The target is a DUF4248 domain-containing protein from Bacteroidales, and the sequence used may be just one domain of it.

Target sequence: MYTNVHSANNYQANLSNRSYGFKELAVLYFPNIAPASASIRLKQWIKDDVELLGSLEETNYHLSNRILTPKQRDLITTTFGSPF

The starting binder was an antibody Fv, numbered here sequentially along each chain: VH: EVQLQQSGPELVQPGASVKISCKTSGYTYPFPAVHWVKQSHGKSLEWIGGILPRRDTTSYKQSFKDKATLTVDKSSSTAYMELNSLTSEDSAVYYCATDVFYYWGQGTLVTVSA VL: DILLTQSPAILSVSPGERVSFSCRASQSVSDDLHWFQQRINGSPRLLIEYASHSVSGIPSRFSGSGSGTDFTLTINSVESEDIADYYCQQYDNGRSTFGSGTKLEIK

A model of the two together, with the target as the first chain:
Amino acid sequence: MYTNVHSANNYQANLSNRSYGFKELAVLYFPNIAPASASIRLKQWIKDDVELLGSLEETNYHLSNRILTPKQRDLITTTFGSPF
Amino acid sequence: EVQLQQSGPELVQPGASVKISCKTSGYTYPFPAVHWVKQSHGKSLEWIGGILPRRDTTSYKQSFKDKATLTVDKSSSTAYMELNSLTSEDSAVYYCATDVFYYWGQGTLVTVSA
Amino acid sequence: DILLTQSPAILSVSPGERVSFSCRASQSVSDDLHWFQQRINGSPRLLIEYASHSVSGIPSRFSGSGSGTDFTLTINSVESEDIADYYCQQYDNGRSTFGSGTKLEIK
């Protein structure tokens, strides 16, 4: 079925099970703008969701952090969906 | 491209209520927060509140808690603000904004006349 | 809530001059301070985020600086299209405050 080829191209490019740079993740969500701008956009998305920020803070996350643990990454991607 | 389209101007009597809309389009990500801002003629911008549809949560500036009610219809991607018990002090342009004030609607003029 | 005080209320300058807008917060907001332009009959437009980061598509003559409680927006060489009101804004924890505004006039 031809639509399955498009679904297969949507075939999961999953995030690796490792730590990610915050900017590294942000560029995946905002690939068409400068990486510094992408970081700001993702930071604003997190700040706009007080419950997400609270959950991240329970894992010792701070908005100035440049590195995300796999758990922190997953909290973000579960909230906003896959960047792929 | 992201667009926020607000409902047209309103002329209302004191004591009445008005409900203005803000339809979002062009988003590929679910459920952005929608913020509302008041601007009286010749005055500065004043934040009213915000609503996050993904969590069904609202926040309000204290002075607007009894004046404004924010709701959203997720199926039509439309946010609403209802202003109650209108007085001449409520005459203003009202803006919606999303993506933490990165995108703005065109504004809705509300005129409360005796 | 945090109070943002902008001064002066009106700036009047000649084309080509350098102009600076001041915003003072009632308590520290770190770098969580943003700048907007609003032309007559227009919607606000985001110029600068996080004190100093220029938004995509904003002319390079606009820049921002400061942290904590004292912030400055600067137009290096004012153009006639810059006639507008300018607002600082703080956003934190799902809540926002706008400054009192500064009107820019061109002589």

The site was mostly helical. Its middle stretch presented I40, R41, Q44, W45, K47 and D48, followed by D49 in a loop and E51 in a helix, while Y29, T79, F80 and P83 came from elsewhere in the target chain. All structures and binding effects below were computed, so however reasonable they look, none is a measurement.

## Design 1: VH Y102E

VH Y102E scored far below the starting design. The tyrosine in CDR-H3 had rested against target R41, and with glutamate there the complex could not be modelled reliably. An acid beside an arginine looks attractive, but the broad aromatic surface probably offered something that charge could not replace.

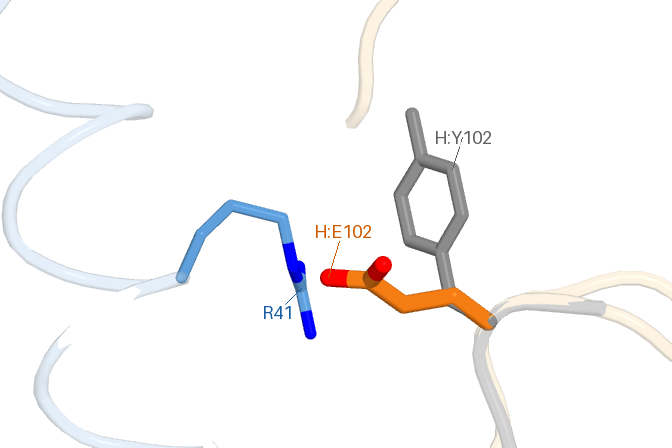
VH Y102E overlaid on the earlier pose near target R41, with the old side chain gray, the new one orange and target residues blue. In every panel, a dashed line is a polar contact in that particular model; the discussion ignores those that don't recur across predictions.

## Design 2: VH F31I, VH R55Y, VL D32N

Together, VH F31I, VH R55Y and VL D32N were predicted to bind much worse than the start. VH R55 had formed salt bridges with target D49 and E51, and VL D32 with target K47, whereas VH F31 had no lasting contact. No dependable pose emerged. Removing charge pairs on both chains may have been too much, though the mutations cannot be separated here.

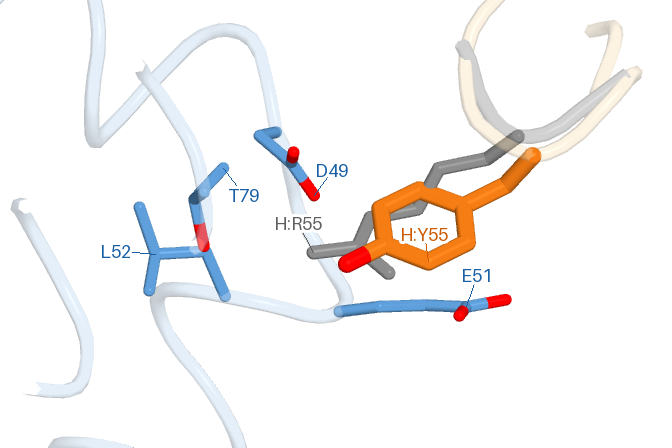
VH R55Y overlaid on the earlier pose beside target D49 and E51.

## Design 3: VH R55Y, VH V100G, VL G94L

The combination of VH R55Y, VH V100G and VL G94L scored about level with the start, which was kept. VH Y55 lay against target D49 and E51 and hydrogen-bonded to D49. VH G100 gave up most of valine's contact with target Q44 and D48, and VL L94 found no steady partner. The pose shifted and VL D92 paired with target K47, perhaps offsetting the losses.

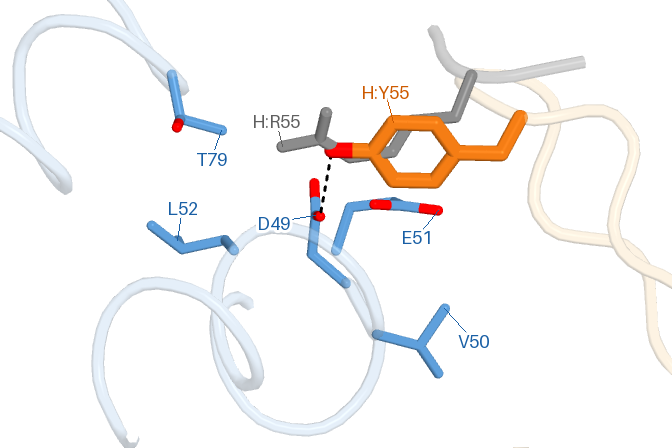
VH R55Y with target D49, V50 and E51.

## Design 4: VH R55I, VL G94Y

VH R55I with VL G94Y was far inferior to the start by the score. Isoleucine can offer target D49 and E51 neither a charge nor a hydrogen bond, and the tyrosine added bulk where glycine had only grazed target K47 and V50. Either could explain why the binder's placement became uncertain.

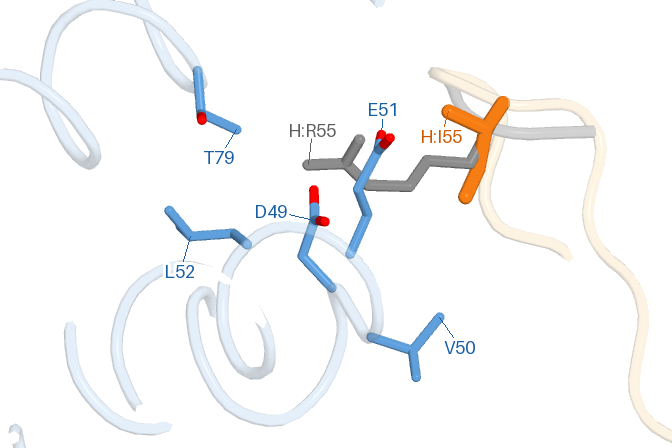
VH R55I near target D49 and E51.

## Design 5: VL Y50D, VL Y91R

VL Y50D and VL Y91R were predicted to stabilize the complex greatly, and this became the best design so far. VL Y50 had covered target I40, K43 and Q44 and hydrogen-bonded to Q44 and K47, while VL Y91 had engaged K47 and D48. Each replacement simply hydrogen-bonded to Q44. VH V100 gained contact with target W45, and VL E49 lost its salt bridge to R41. The contacts alone do not explain so large a gain, although aspartate may suit the nearby target lysines.

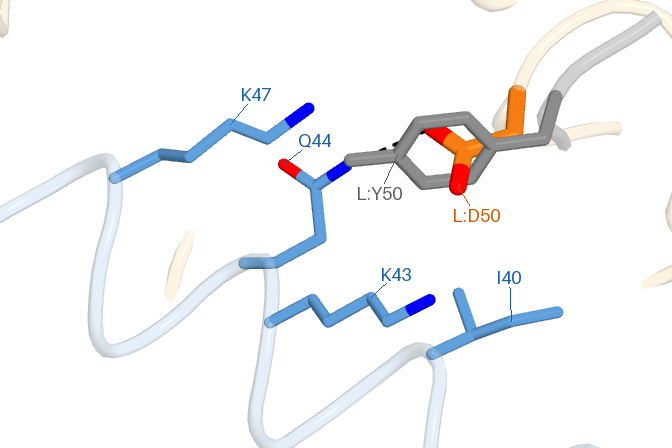
VL Y50D among target I40, K43, Q44 and K47.

## Design 6: VH D99Y, VL D32S

Adding VH D99Y and VL D32S gave a design that scored far below design 5. VH D99 had held target R41 through a salt bridge and W45 through a hydrogen bond, and VL D32 had paired with K47. Without these acids the pose was unresolved, suggesting that at least one was an anchor.

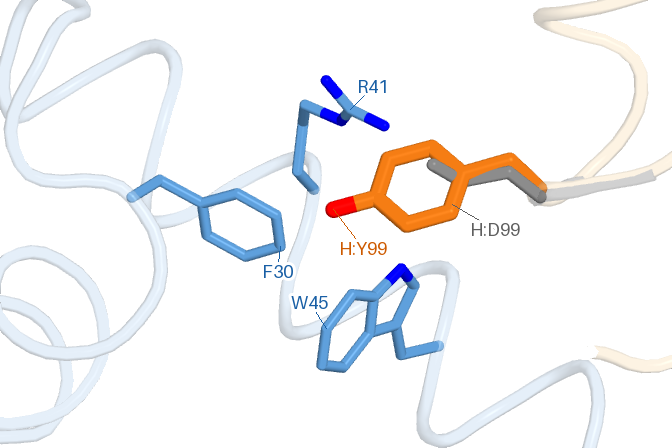
VH D99Y overlaid on the earlier pose near target F30, R41 and W45.

## Design 7: VH H35Y, VL R91N

VH H35Y plus VL R91N left predicted binding essentially unchanged, so design 5 stayed. VH Y35 lost histidine's hydrogen bond to target D48 and only brushed W45. VL N91 still engaged target Q44, now with a backbone hydrogen bond. The binder shifted, trading contacts at target W45, F80 and D49 for others at F30, N32 and T79. Arginine at VL 91 seemed replaceable.

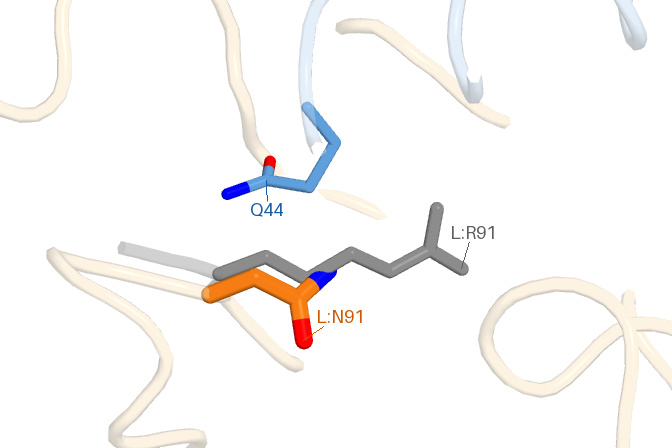
VL R91N beside target Q44, with the old binder overlaid on the new pose.

## Design 8: VH D99E, VL D50Y

VH D99E and VL D50Y were predicted to destabilize the complex severely relative to design 5. No pose could be trusted. Glutamate kept the charge but may have been too long to meet target R41 and W45 as aspartate had. The tyrosine also replaced an aspartate bonded to target Q44, so the cause was ambiguous.

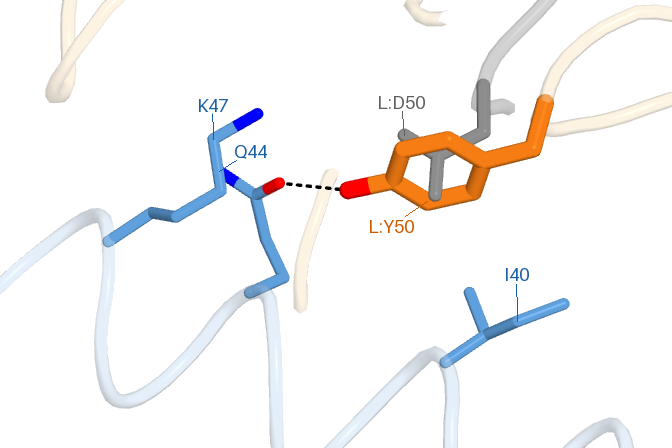
VL D50Y near target I40, Q44 and K47.

## Design 9: VH D99T, VH Y103F

With VH D99T and VH Y103F, the design was far inferior to design 5 by the score, and its binding geometry was unclear. Threonine cannot form aspartate's salt bridge with target R41. VH Y103 had been only marginally in contact with R41, which makes the lost acid the likelier cause.

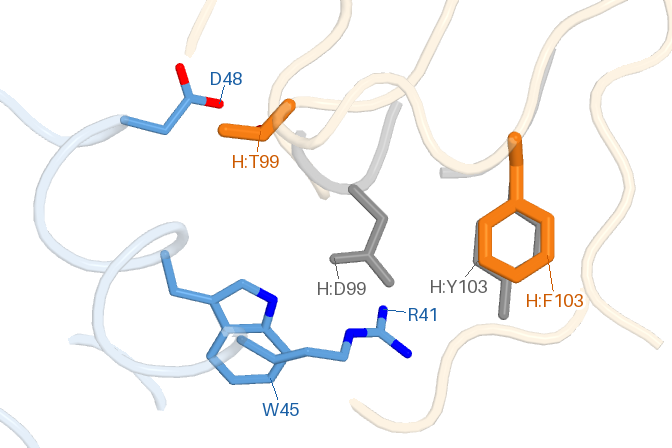
VH D99T and VH Y103F overlaid on the earlier pose near target R41, W45 and D48.

## Design 10: VH R55K, VL G94I

The pair VH R55K and VL G94I scored far below design 5. Lysine preserved the salt bridges to target D49 and E51 but no longer nestled against E51, and VL I94 hardly reached target D48. VH H35 lost its bond to D48, and VH V100 exchanged contact with target W45 for R41. Keeping the charge was not enough here, though the bulk at VL 94 could equally have been responsible.

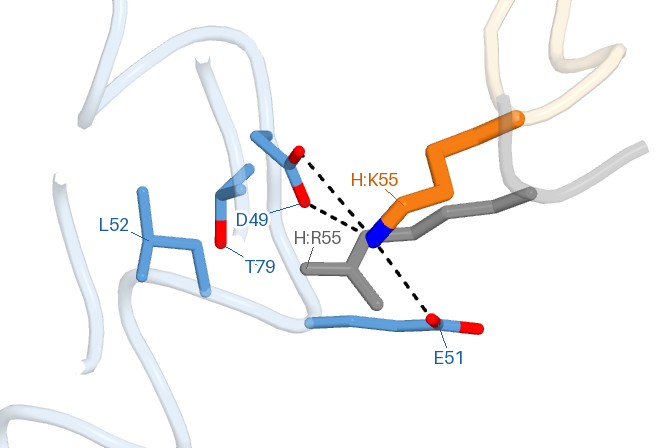
VH R55K facing target D49 and E51.

## Design 11: VL D50Y

On its own, VL D50Y was predicted to bind much worse than design 5. The restored tyrosine leaned on target I40 and Q44 but lacked aspartate's hydrogen bond to Q44, which VL E49 picked up. This isolated VL D50 as important in that background. A small acid apparently suited the lysine-flanked patch better than a ring with more surface contact.

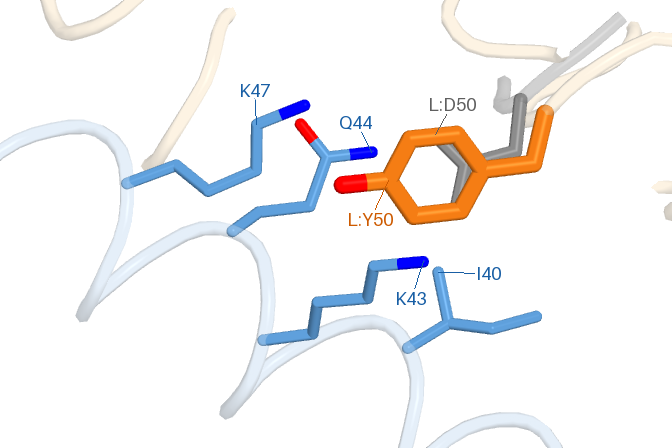
VL D50Y beside target I40, K43, Q44 and K47.

## Design 12: VH P30R, VH Y102D

VH P30R with VH Y102D scored below design 5. Proline had sat against target F80, whereas arginine made no stable contact. VH D102 formed a salt bridge with target R41, as did VL E49, but VH D99 ended up close to the like-charged target D48, and VH H35 lost its bond to D48. The new charge pairs seemingly did not repay the lost packing and added repulsion.

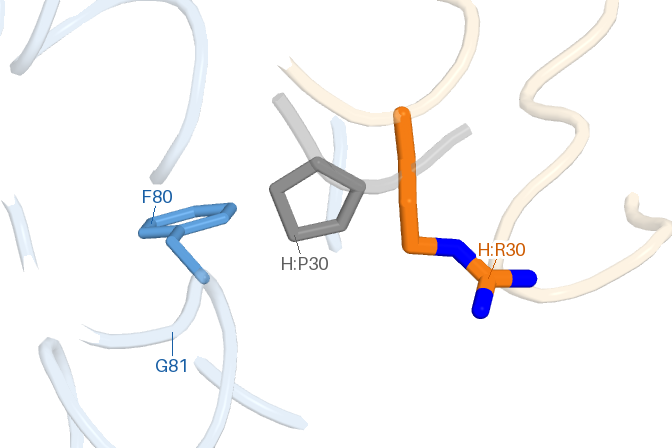
VH P30R near target F80 and G81.

## Design 13: VH A33L, VH V100A, VL R91Y

VH A33L, VH V100A and VL R91Y together were superior to design 5 by the score, making this the best design so far. VH L33 pressed against target D48, which alanine had scarcely reached. VH A100 kept contact with Q44 but withdrew from W45 and D48. VL Y91, the original residue, contacted Q44 and D48 and hydrogen-bonded to D48. VH H35 and VL D50 lost their hydrogen bonds to the target. Shrinking VH 100 may have made room for the larger neighbours of D48, but no mutation was tested alone.

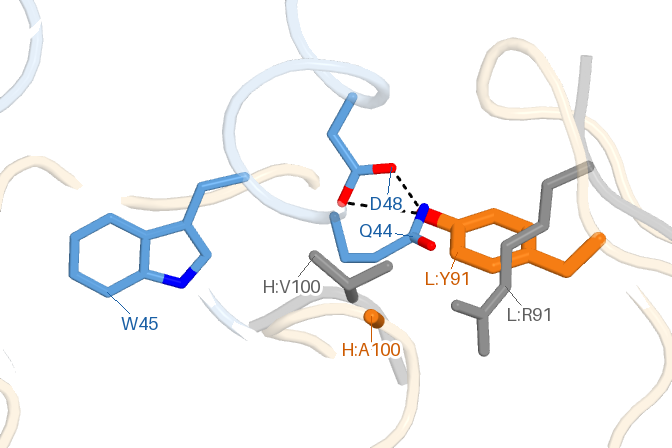
VH V100A and VL R91Y around target Q44, W45 and D48.

## Design 14: VH T28N, VH L33R, VH A100V

Introducing VH T28N, VH L33R and VH A100V was predicted to destabilize the complex compared with design 13. Neither residue at VH 28 held the target. VH R33 added a salt bridge and a backbone hydrogen bond to target D48, and VH V100 touched D48 again. However, VL Y91 lost its packing with Q44 and VH R55 its packing with D49, possibly through crowding around D48.

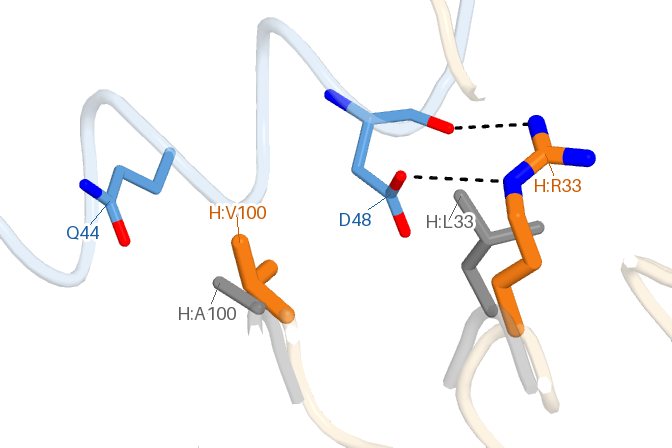
VH A100V and VH L33R near target Q44 and D48.

## Design 15: VH L33F, VH D99S, VH Y103E

The set VH L33F, VH D99S and VH Y103E scored far below design 13. VH F33 still contacted target D48, but VL Y91 no longer lay against it. VH S99 hydrogen-bonded to D48 in place of aspartate's links to target R41 and W45, while VH E103 took over the salt bridge to R41. An acid in another position did not appear to substitute for VH D99.

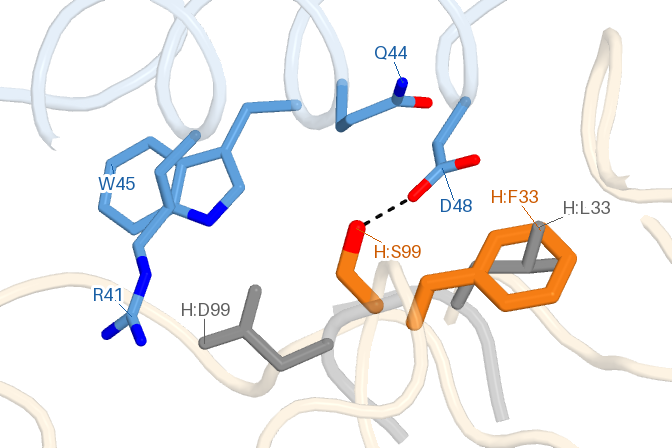
VH D99S and VH L33F with target R41, Q44, W45 and D48.

## Design 16: VH Y102Q

The single mutation VH Y102Q was predicted to bind worse than design 13. Glutamine kept contact with target R41 and added a hydrogen bond, and VL E49 gained a salt bridge to R41. As with the acids tried here, a polar partner fell short, suggesting that R41 favored an aromatic face, perhaps through cation–π interaction.

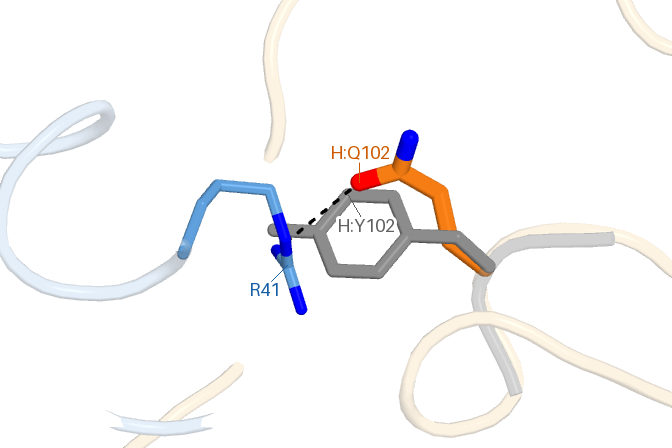
VH Y102Q beside target R41.

## Design 17: VH F31I

VH F31I alone scored above design 13 and was kept. Neither side chain made steady contact with the target. Nearby, VH Y29 gained contact with target P83 and lost its hydrogen bond to the backbone of target Y29. The benefit was probably indirect, through the shape of CDR-H1, and had not been apparent among the other mutations of design 2.

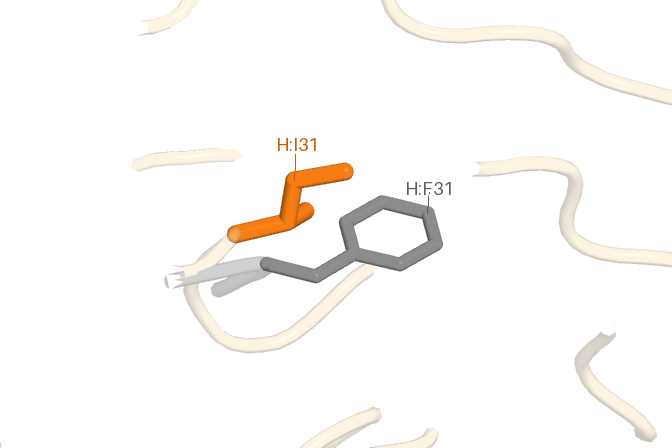
VH F31I, with no target residue close enough to be drawn.

## The resulting design

Design 17 was the best overall, scoring far above the start with a confidently modelled interface. It carried VH F31I, VH A33L, VH V100A and VL Y50D, with VL 91 back at tyrosine.

Final sequence: VH: EVQLQQSGPELVQPGASVKISCKTSGYTYPIPLVHWVKQSHGKSLEWIGGILPRRDTTSYKQSFKDKATLTVDKSSSTAYMELNSLTSEDSAVYYCATDAFYYWGQGTLVTVSA VL: DILLTQSPAILSVSPGERVSFSCRASQSVSDDLHWFQQRINGSPRLLIEDASHSVSGIPSRFSGSGSGTDFTLTINSVESEDIADYYCQQYDNGRSTFGSGTKLEIK

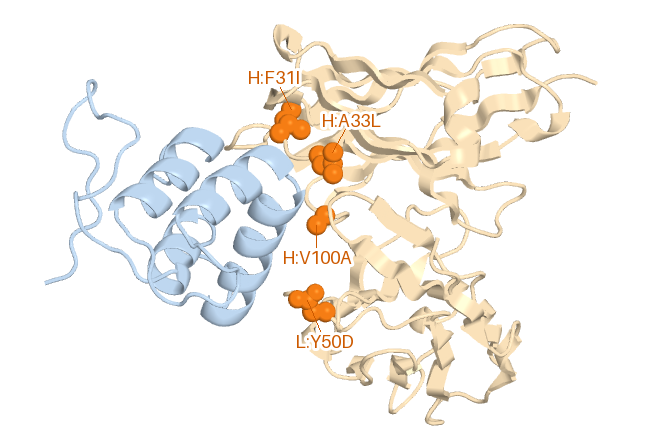
The final complex, with the target pale blue, the binder pale orange and side chains that differ from the start as orange spheres.

## What this target wants from a binder

The predictions favored an aspartate at VH 99 and a tyrosine at VH 102 around target R41. On the lysine side, they favored aspartate over tyrosine at VL 50, even though its hydrogen bond did not persist, and VL D32 stayed paired with target K47. VH R54 and R55 met the acidic patch at target D49 and E51, although tyrosine at VH 55 was tolerated in one shifted pose.

Around target Q44 and D48, the preferred combination was leucine at VH 33, a small alanine at VH 100 and tyrosine at VL 91. VH Y29 and P30 covered the nonpolar surface of target Y29, W45, F80 and P83, with isoleucine favored next door at VH 31.

The predictions argued against swapping VH Y102 for an acid or amide. Every design that altered VH D99 or VL D32 also scored far lower, though always alongside other mutations, and none with a bulky residue at VL 94 improved. Above all, an extra salt bridge was a poor guide to predicted binding when it came at the cost of existing packing.